# Minibinder replacements against magnesium-dependent phosphatase-1

The target is bacterial magnesium-dependent phosphatase-1.

Target sequence: MVFVDIDNTLWDFGTVFYTKLRLKGYNVPPPHRWDWHFAKGIVPDGEFYQVVREVHNDQINYSPFPYAREFLKNLKEAGYTVIINSHRDRELYRDTRNWLEKHGLIFDDLILTNDKRIHFKNAKFIVDDAPSILEYAVSREIPATGLLFSWNKHLLGKVKLYNTLKQCEEFILGHTKCQA

Starting binder: SPGSDALKASVKRNLLAKTSILVRALQDRHPDAERLVDLMAAFLAALRNPRSTFGEQVAAGRRLFDALERAGVLRTPEHQALLEEFRRFDRLAS

Here is the predicted structure of the unmutated complex.
Amino acid sequence: MVFVDIDNTLWDFGTVFYTKLRLKGYNVPPPHRWDWHFAKGIVPDGEFYQVVREVHNDQINYSPFPYAREFLKNLKEAGYTVIINSHRDRELYRDTRNWLEKHGLIFDDLILTNDKRIHFKNAKFIVDDAPSILEYAVSREIPATGLLFSWNKHLLGKVKLYNTLKQCEEFILGHTKCQA
Amino acid sequence: SPGSDALKASVKRNLLAKTSILVRALQDRHPDAERLVDLMAAFLAALRNPRSTFGEQVAAGRRLFDALERAGVLRTPEHQALLEEFRRFDRLAS
């Protein structure tokens, strides 16, 4: 099984979130200068999560990253069970599934949860941008990759992170070959 | 004139209501996102500021929509409708 994140993995959540915060009047830095805590002291406590919900509710109006469809297809063709999992409110299941299907993103299962880690016991690979998830994968010796961002670049010595999903795909498939 | 003032207010309300369409212009890690978002924020701030003159609001909008057009990000019918709404606003400055 390969576990694939949605936000900042299959689509550009970061640019949309940035733009929405700026247009609400919050003077946050642009995404290439973010760390994991970029909004602390700038965006009030509940407002941050409210804007996350607003972005998730509007996701139907956005396209995935250009290679996302091929990425998922090629993982399935290589024999992976593809599980899409995300930290989202469970009530968003139908909207999230609709977005995936609208764009031809193929997968075996969709899991919305408040803790992705409960599902990783049998994971063969994890694809995620979040430092906490990548660090967990390293600590459990689960292979992991993801898109490289300013908030996860400190992990480059521990995790292979790439600028494109095609490079992530090549790493995953090369890892499978070496283990055969 | 009273008719012109009413039309300016109506077009301004329509522009403010279409803020979500501006957000949708940027995706896929657009390399110019910071500059374009600065221009968006400045335009919306001008529209919302009761001390801004009509001329200041039009000038901020011209800077934004010229930049959005040059960037090629106004690709949908909704984006084109937004641009046309701004052109109506701009024509009231003449």

All structures and binding changes here are computed rather than measured, with each outcome reflecting how a structure prediction model rates that variant's interface.

## Helix 2 and the target's Y18 to R33 stretch

Candidate 1 makes two replacements in the starting binder: A to L at position 33 and E to K at position 34. A33 grazes the target's T15 and Y18, while E34 rests against its P30 and forms a salt bridge with its R33. The pair is expected to reduce affinity sharply. L33 fits against the target's T15, Y18 and P31, but K34 loses the salt bridge, and the binder's R24 loses another with target D58. Placing a positive charge near an arginine may cost more than the leucine gains.

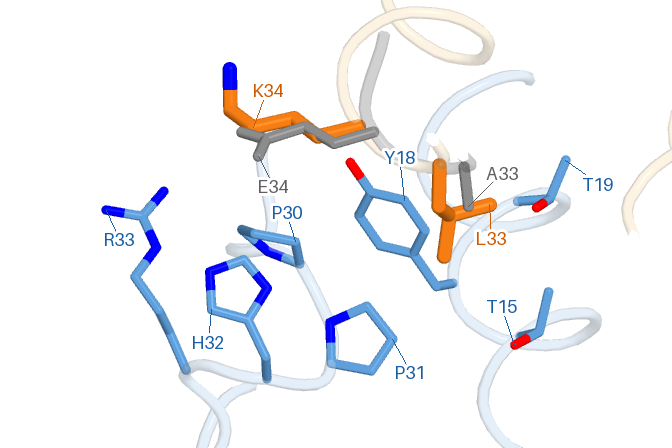
A to L at position 33 and E to K at position 34 near the target's Y18, P30 and R33, with old side chains gray, new ones orange and target residues blue. Each close-up shows one of several predicted models, with close polar atoms joined by dashes; the text follows the consensus of the predictions, so the two can differ.

Candidate 2 changes V to E at position 37 and M to H at position 40. V37 lies against the target's Y18, T19 and R22, and M40 against its L23. This is predicted to be very harmful, and the model cannot place the binder reliably. Both replacements put polar groups where hydrophobic ones met the target, a plausible but unconfirmed cause.

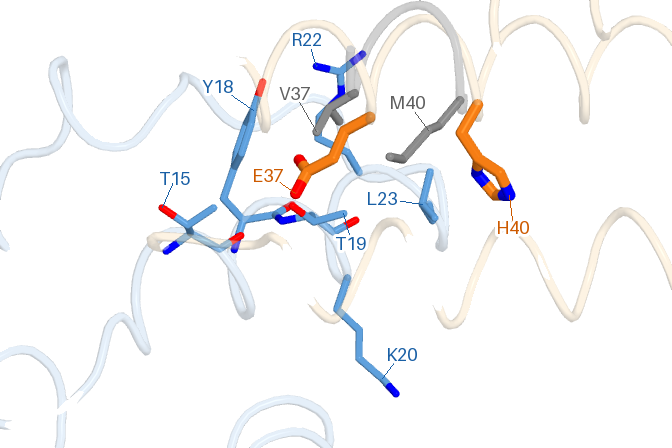
V to E at position 37 and M to H at position 40, overlaid on the earlier pose near the target's Y18, T19, R22 and L23.

## The end of helix 1 and the adjoining loop

Candidate 3 tries L to A at position 26 and D to S at position 28. L26 lightly contacts the target's T15, V16, T19 and Y62. D28 touches target P66 and hydrogen bonds through its backbone to target D12. The combination is expected to hurt badly. A26 only brushes target T15, S28 has no lasting contact, and the binder's R24, Q27 and R29 lose polar links. Shortening both side chains may leave this end of the helix poorly supported.

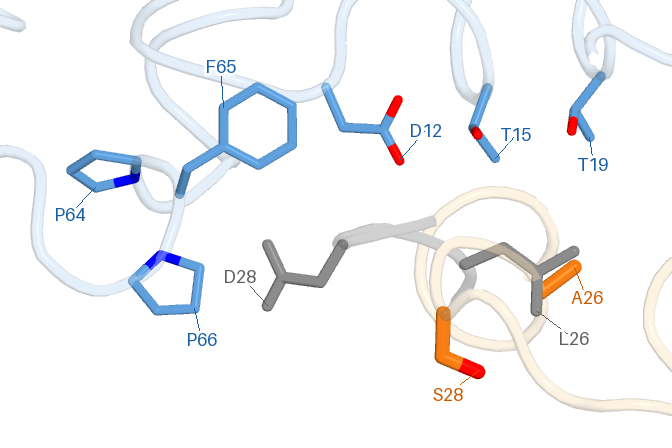
L to A at position 26 and D to S at position 28, with the target's D12, T15, T19 and P66.

In candidate 4, R to M at position 29 accompanies E to K at position 34. R29, in the loop, lies against the target's F65 and F149 and hydrogen bonds with its D12, L148 and N163, while E34 meets its P30 and R33. A large loss of affinity is predicted, with no dependable pose. K34 also appears in candidate 1, so the result does not show that position 29 needs arginine.

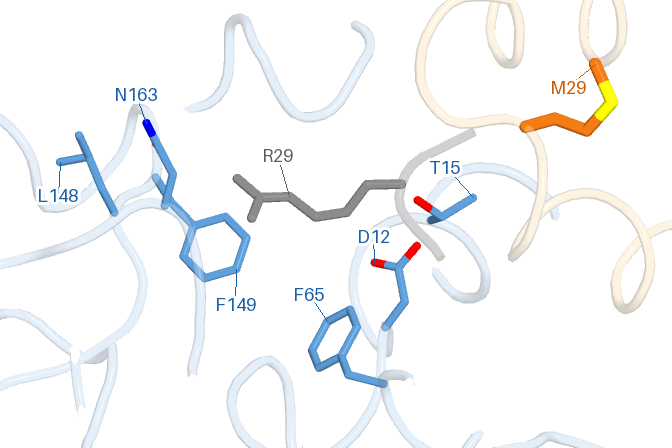
R to M at position 29, overlaid on the earlier pose among the target's D12, F65, L148, F149 and N163.

## Along helix 1 and its neighbors

Candidate 5 introduces S to M at position 20 in helix 1 and A to E at position 59 in helix 3. Neither old residue makes consistent contact with the target. The pair is expected to help, and both replacements carry forward as the current lead. M20 reaches the target's K20 and L23, as the binder's V23 now does, while E59 stays clear. Added hydrophobic contact is a reasonable explanation, although methionine is not tested alone.

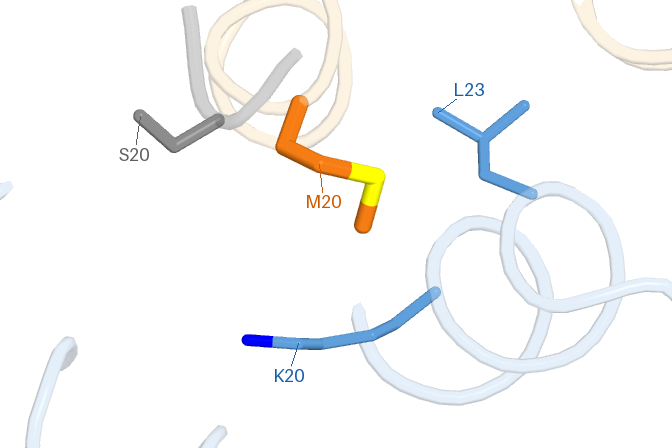
S to M at position 20, beside the target's K20 and L23.

Candidate 6 adds K to L at position 18 and R to E at position 29. K18 has no regular target partner. In the current lead, R29 touches target F149 and makes a backbone hydrogen bond to target D12. These replacements are expected to enhance affinity greatly, so this becomes the current lead.

Neither new side chain stays in contact with the target, but the binder shifts. Its M20 leaves the target's K20 and L23 for N61 and Y62, and its L22 settles against target T19. Removing two positive charges may favor this placement, but the contacts do not reveal why or which replacement matters more.

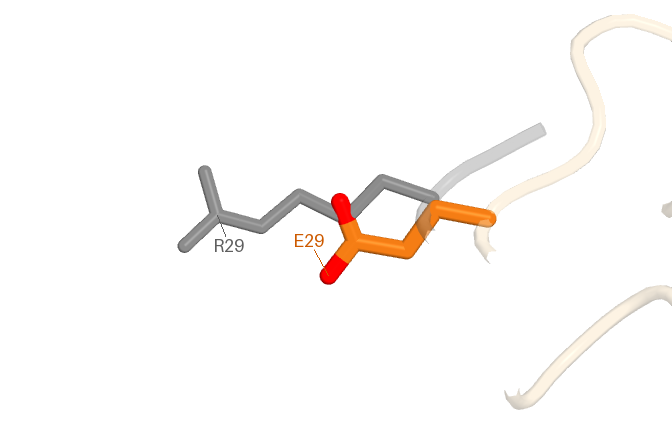
R to E at position 29, with the earlier binder overlaid on the new pose and no target residue near enough to draw.

Candidate 7 swaps L to I at position 16 and L to I at position 22. L16 skims the target's D58, N61 and Y62, and L22 sits against its T19 and L23. The swaps are predicted to be harmless but no improvement, and the current lead stays. I16 fits closer to target N61, while I22 keeps only a light touch on target T19. Preserving size and hydrophobicity appears sufficient here.

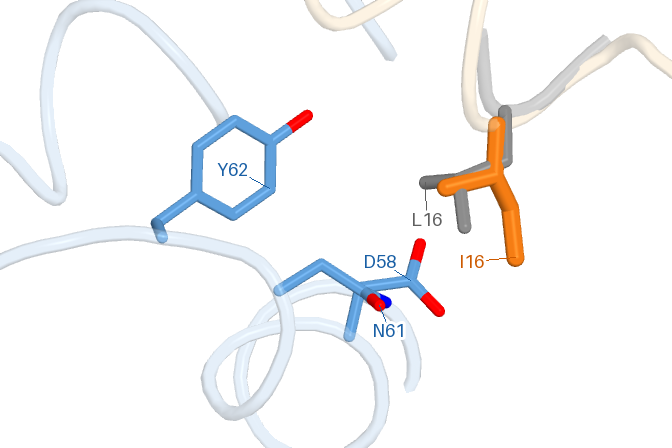
L to I at position 16, near the target's D58, N61 and Y62.

## Around the target's R22 and L23

Candidate 8 changes E to R at position 34 and V to R at position 37. In the current lead, E34 rests on target Y18, hydrogen bonds to it and forms a salt bridge with target R22, which V37 also touches. The change is expected to hurt severely, and no trustworthy pose emerges. Repulsion is the likely reason, since two arginines would crowd the target's own.

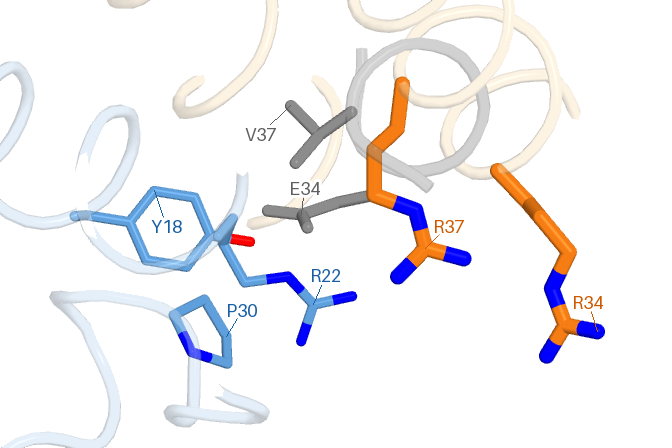
E to R at position 34 and V to R at position 37, with the target's Y18, R22 and P30.

Candidate 9 pairs L to M at position 15 with M to Q at position 40. L15 grazes the target's L23, and M40 lies firmly against it. The pair is predicted to be strongly harmful. The binder moves, bringing M15 onto the target's T19 and L23 and leaving Q40 just brushing its Y18. The binder's M20 loses the target's N61 and Y62. As in candidate 2, a polar residue at position 40 may be a poor partner for that leucine.

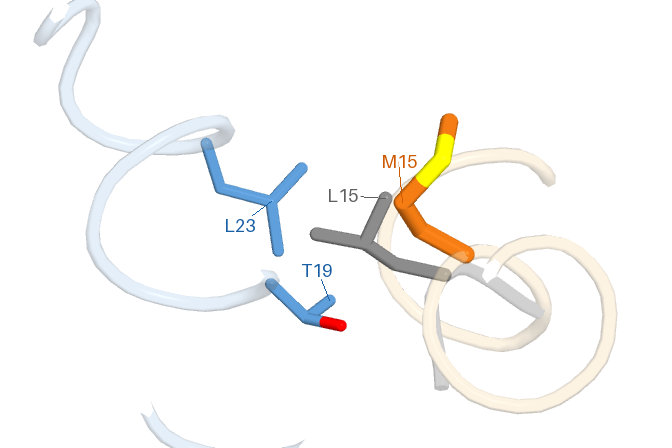
L to M at position 15 by the target's T19 and L23, with the earlier binder overlaid on the new pose.

Candidate 10 makes T to V at position 19 and R to L at position 48. The binder's T19 lightly touches the target's T19, L23 and Y62, and R48 hydrogen bonds to the backbone of target L23. Affinity is expected to fall steeply, and the binder's placement is uncertain. Leucine's side chain cannot supply that hydrogen bond, though losing the threonine hydroxyl could also matter.

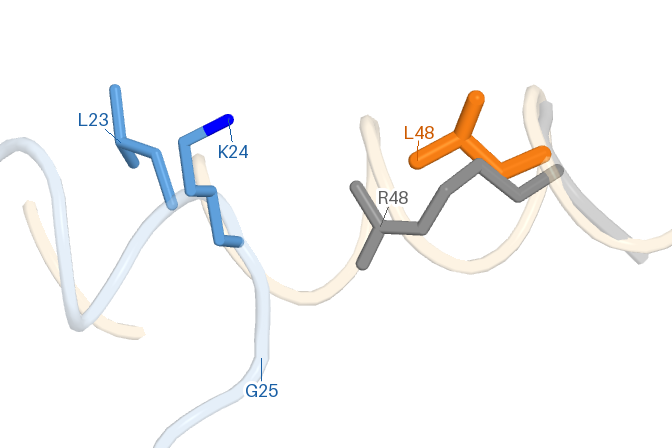
R to L at position 48, overlaid on the earlier pose near the target's L23, K24 and G25.

## The flanks of helices 1 and 2

Candidate 11 trims two side chains, with L to A at position 16 and D to G at position 38. L16 skims the target's D58, N61 and Y62, and D38 forms a salt bridge with its R22. No appreciable change in affinity is predicted, and neither replacement is kept. A16 just reaches target N61, and G38 just reaches target R22. That salt bridge seems dispensable, perhaps because it is exposed to water.

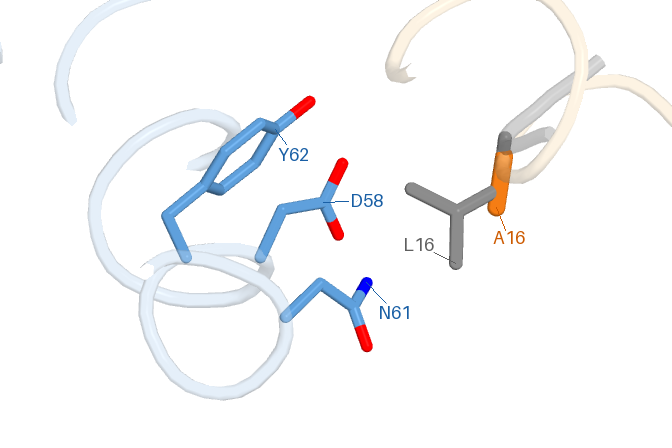
L to A at position 16, facing the target's D58, N61 and Y62.

Candidate 12 tries E to Q at position 34 and V to L at position 37. E34 engages the target's Y18 and R22, and V37 leans on the same arginine. This is expected neither to help nor to hurt, so the current lead stands. Q34 gives up the salt bridge but keeps the hydrogen bond to target Y18, while L37 spreads across the target's Y18, R22 and L23. An amide and a larger hydrophobic residue apparently preserve what this patch needs.

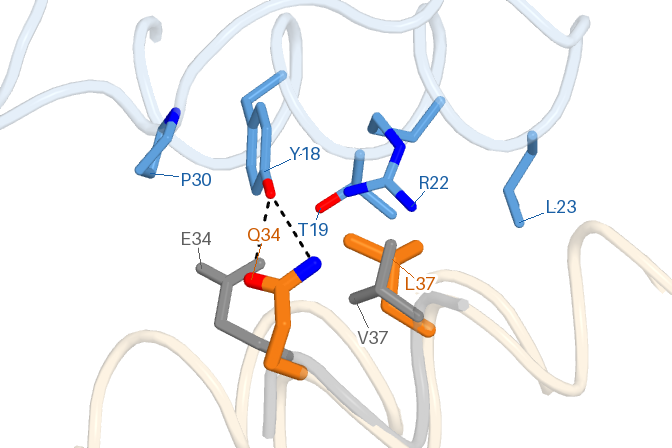
E to Q at position 34 and V to L at position 37, with the target's Y18, R22 and L23.

Candidate 13 combines M to K at position 20 with F to Y at position 54. M20 lies against the target's N61 and Y62, whereas F54, in helix 3, has no persistent target contact. Both together are predicted to be harmless, without displacing the current lead. The new lysine keeps contact with target Y62 and hydrogen bonds to the backbone of target N61, and Y54 remains clear. Lysine's long carbon chain probably stands in for methionine.

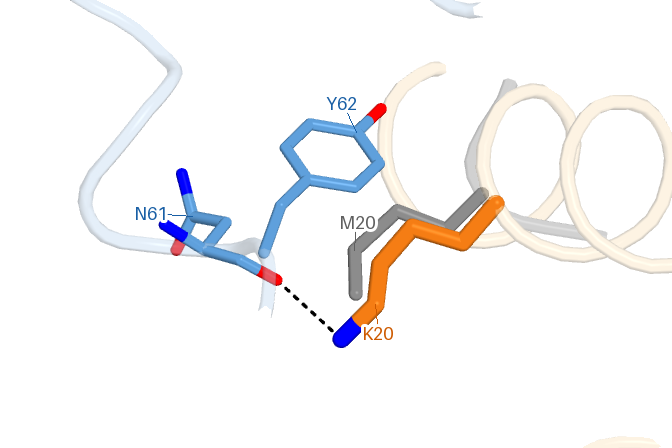
M to K at position 20, next to the target's N61 and Y62.

## Facing the target's T15, Y18 and T19

Candidate 14 makes L to D at position 22 and E to M at position 34. L22 contacts the target's T19 and L23, and E34 bonds with its Y18 and R22. The pair is expected to reduce affinity substantially. D22 hardly reaches leucine's former partners, and M34 lies against the target's Y18 and P30 without either polar bond. A charge beside a hydrophobic patch and the lost hydrogen bond are both plausible causes.

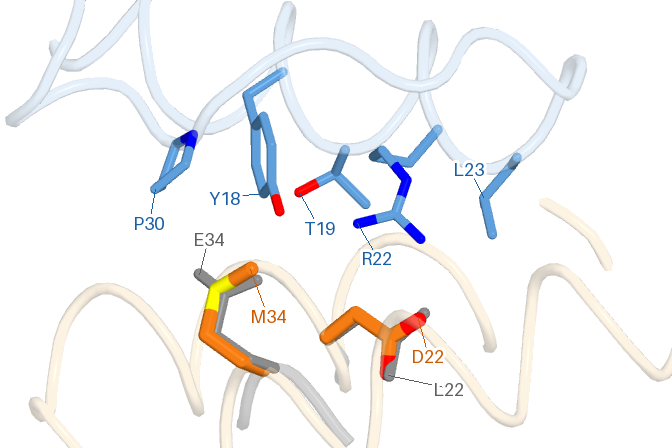
L to D at position 22 and E to M at position 34, with the target's Y18, T19, L23 and P30.

Candidate 15 uses E to Q at position 34 and D to E at position 38. Both old residues form salt bridges with target R22, and E34 also hydrogen bonds to target Y18. The predicted effect is neutral, and the current lead is retained. Q34 holds the hydrogen bond, while E38 only grazes the arginine. Neither bridge survives, suggesting that this pose does not depend on them.

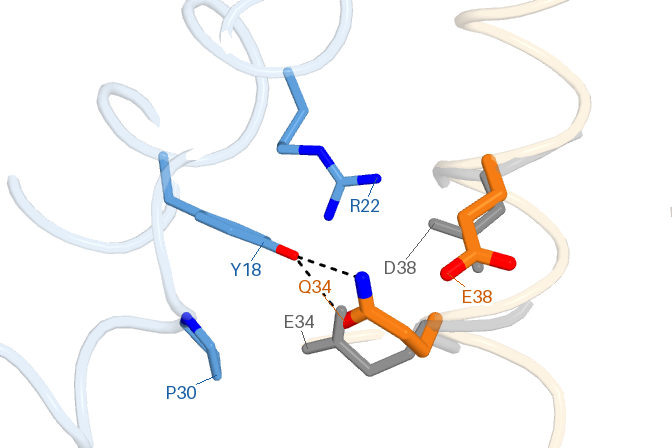
E to Q at position 34 and D to E at position 38, near the target's Y18, R22 and P30.

Candidate 16 changes L to I at position 26 and E to Q at position 34. L26 nestles against the target's T15 and Y18, and E34 bonds with its Y18 and R22. These replacements are expected to leave affinity about the same and are not adopted. I26 keeps leucine's partners, and Q34 again hydrogen bonds to target Y18. Isoleucine likely supplies the bulk that alanine lacks in candidate 3.

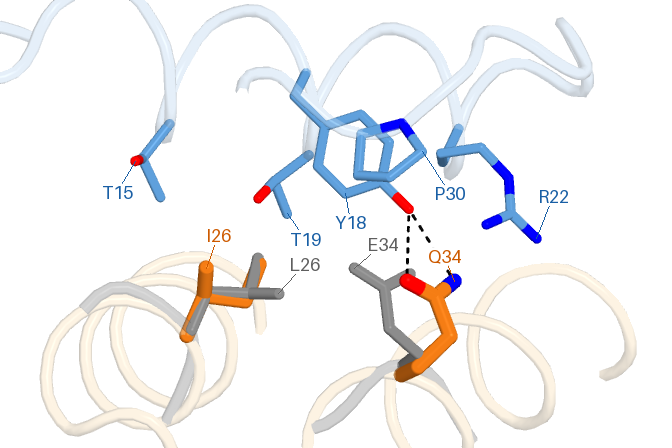
L to I at position 26 and E to Q at position 34, with the target's T15, Y18 and R22.

## The overall interface

The best design is candidate 6, which carries K to L at position 18, S to M at position 20, R to E at position 29 and A to E at position 59. Its interface is modelled with confidence, and it is predicted to bind much better than the starting binder.

Final binder: SPGSDALKASVKRNLLALTMILVRALQDEHPDAERLVDLMAAFLAALRNPRSTFGEQVEAGRRLFDALERAGVLRTPEHQALLEEFRRFDRLAS

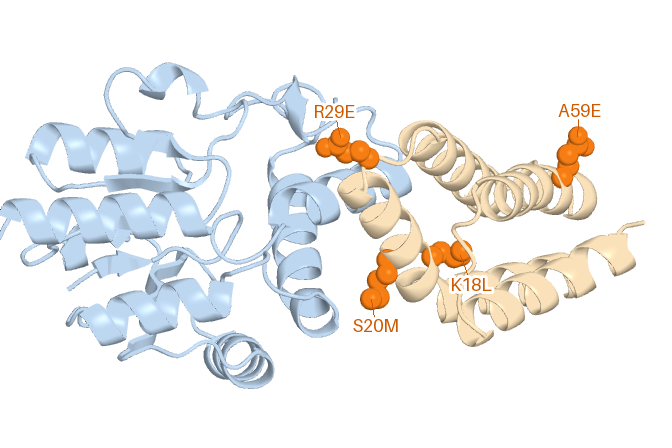
The final complex, with the target pale blue, the binder pale orange and side chains that differ from the start shown as orange spheres.

The predictions favor hydrophobic side chains along the target's T15 to L23 helix. On binder helix 1, that means leucine or isoleucine at positions 22 and 26, with V23 meeting the target's T15, V16, T19 and Y62. On helix 2, it means valine or leucine at position 37, with M40 and L44 against target L23. Position 20 accepts a long side chain, methionine or lysine, beside the target's N61 and Y62.

The favored polar contacts are hydrogen bonds from glutamate or glutamine at position 34 to target Y18, and from R48 to the backbone of target L23. Q27 also bonds to target D12, though it and binder positions 23 and 44 are never varied. Positions 16 and 38 are tolerant, and L18 and E29 are worth keeping together despite their lack of direct contact.

Because replacements come in pairs, each caution is an inference. The predictions argue against positive charge at position 34, any charge at 37, aspartate at 22, polar residues at 40, shrinking 26 and 28 together, and giving up the hydrogen bonds at 34 or 48.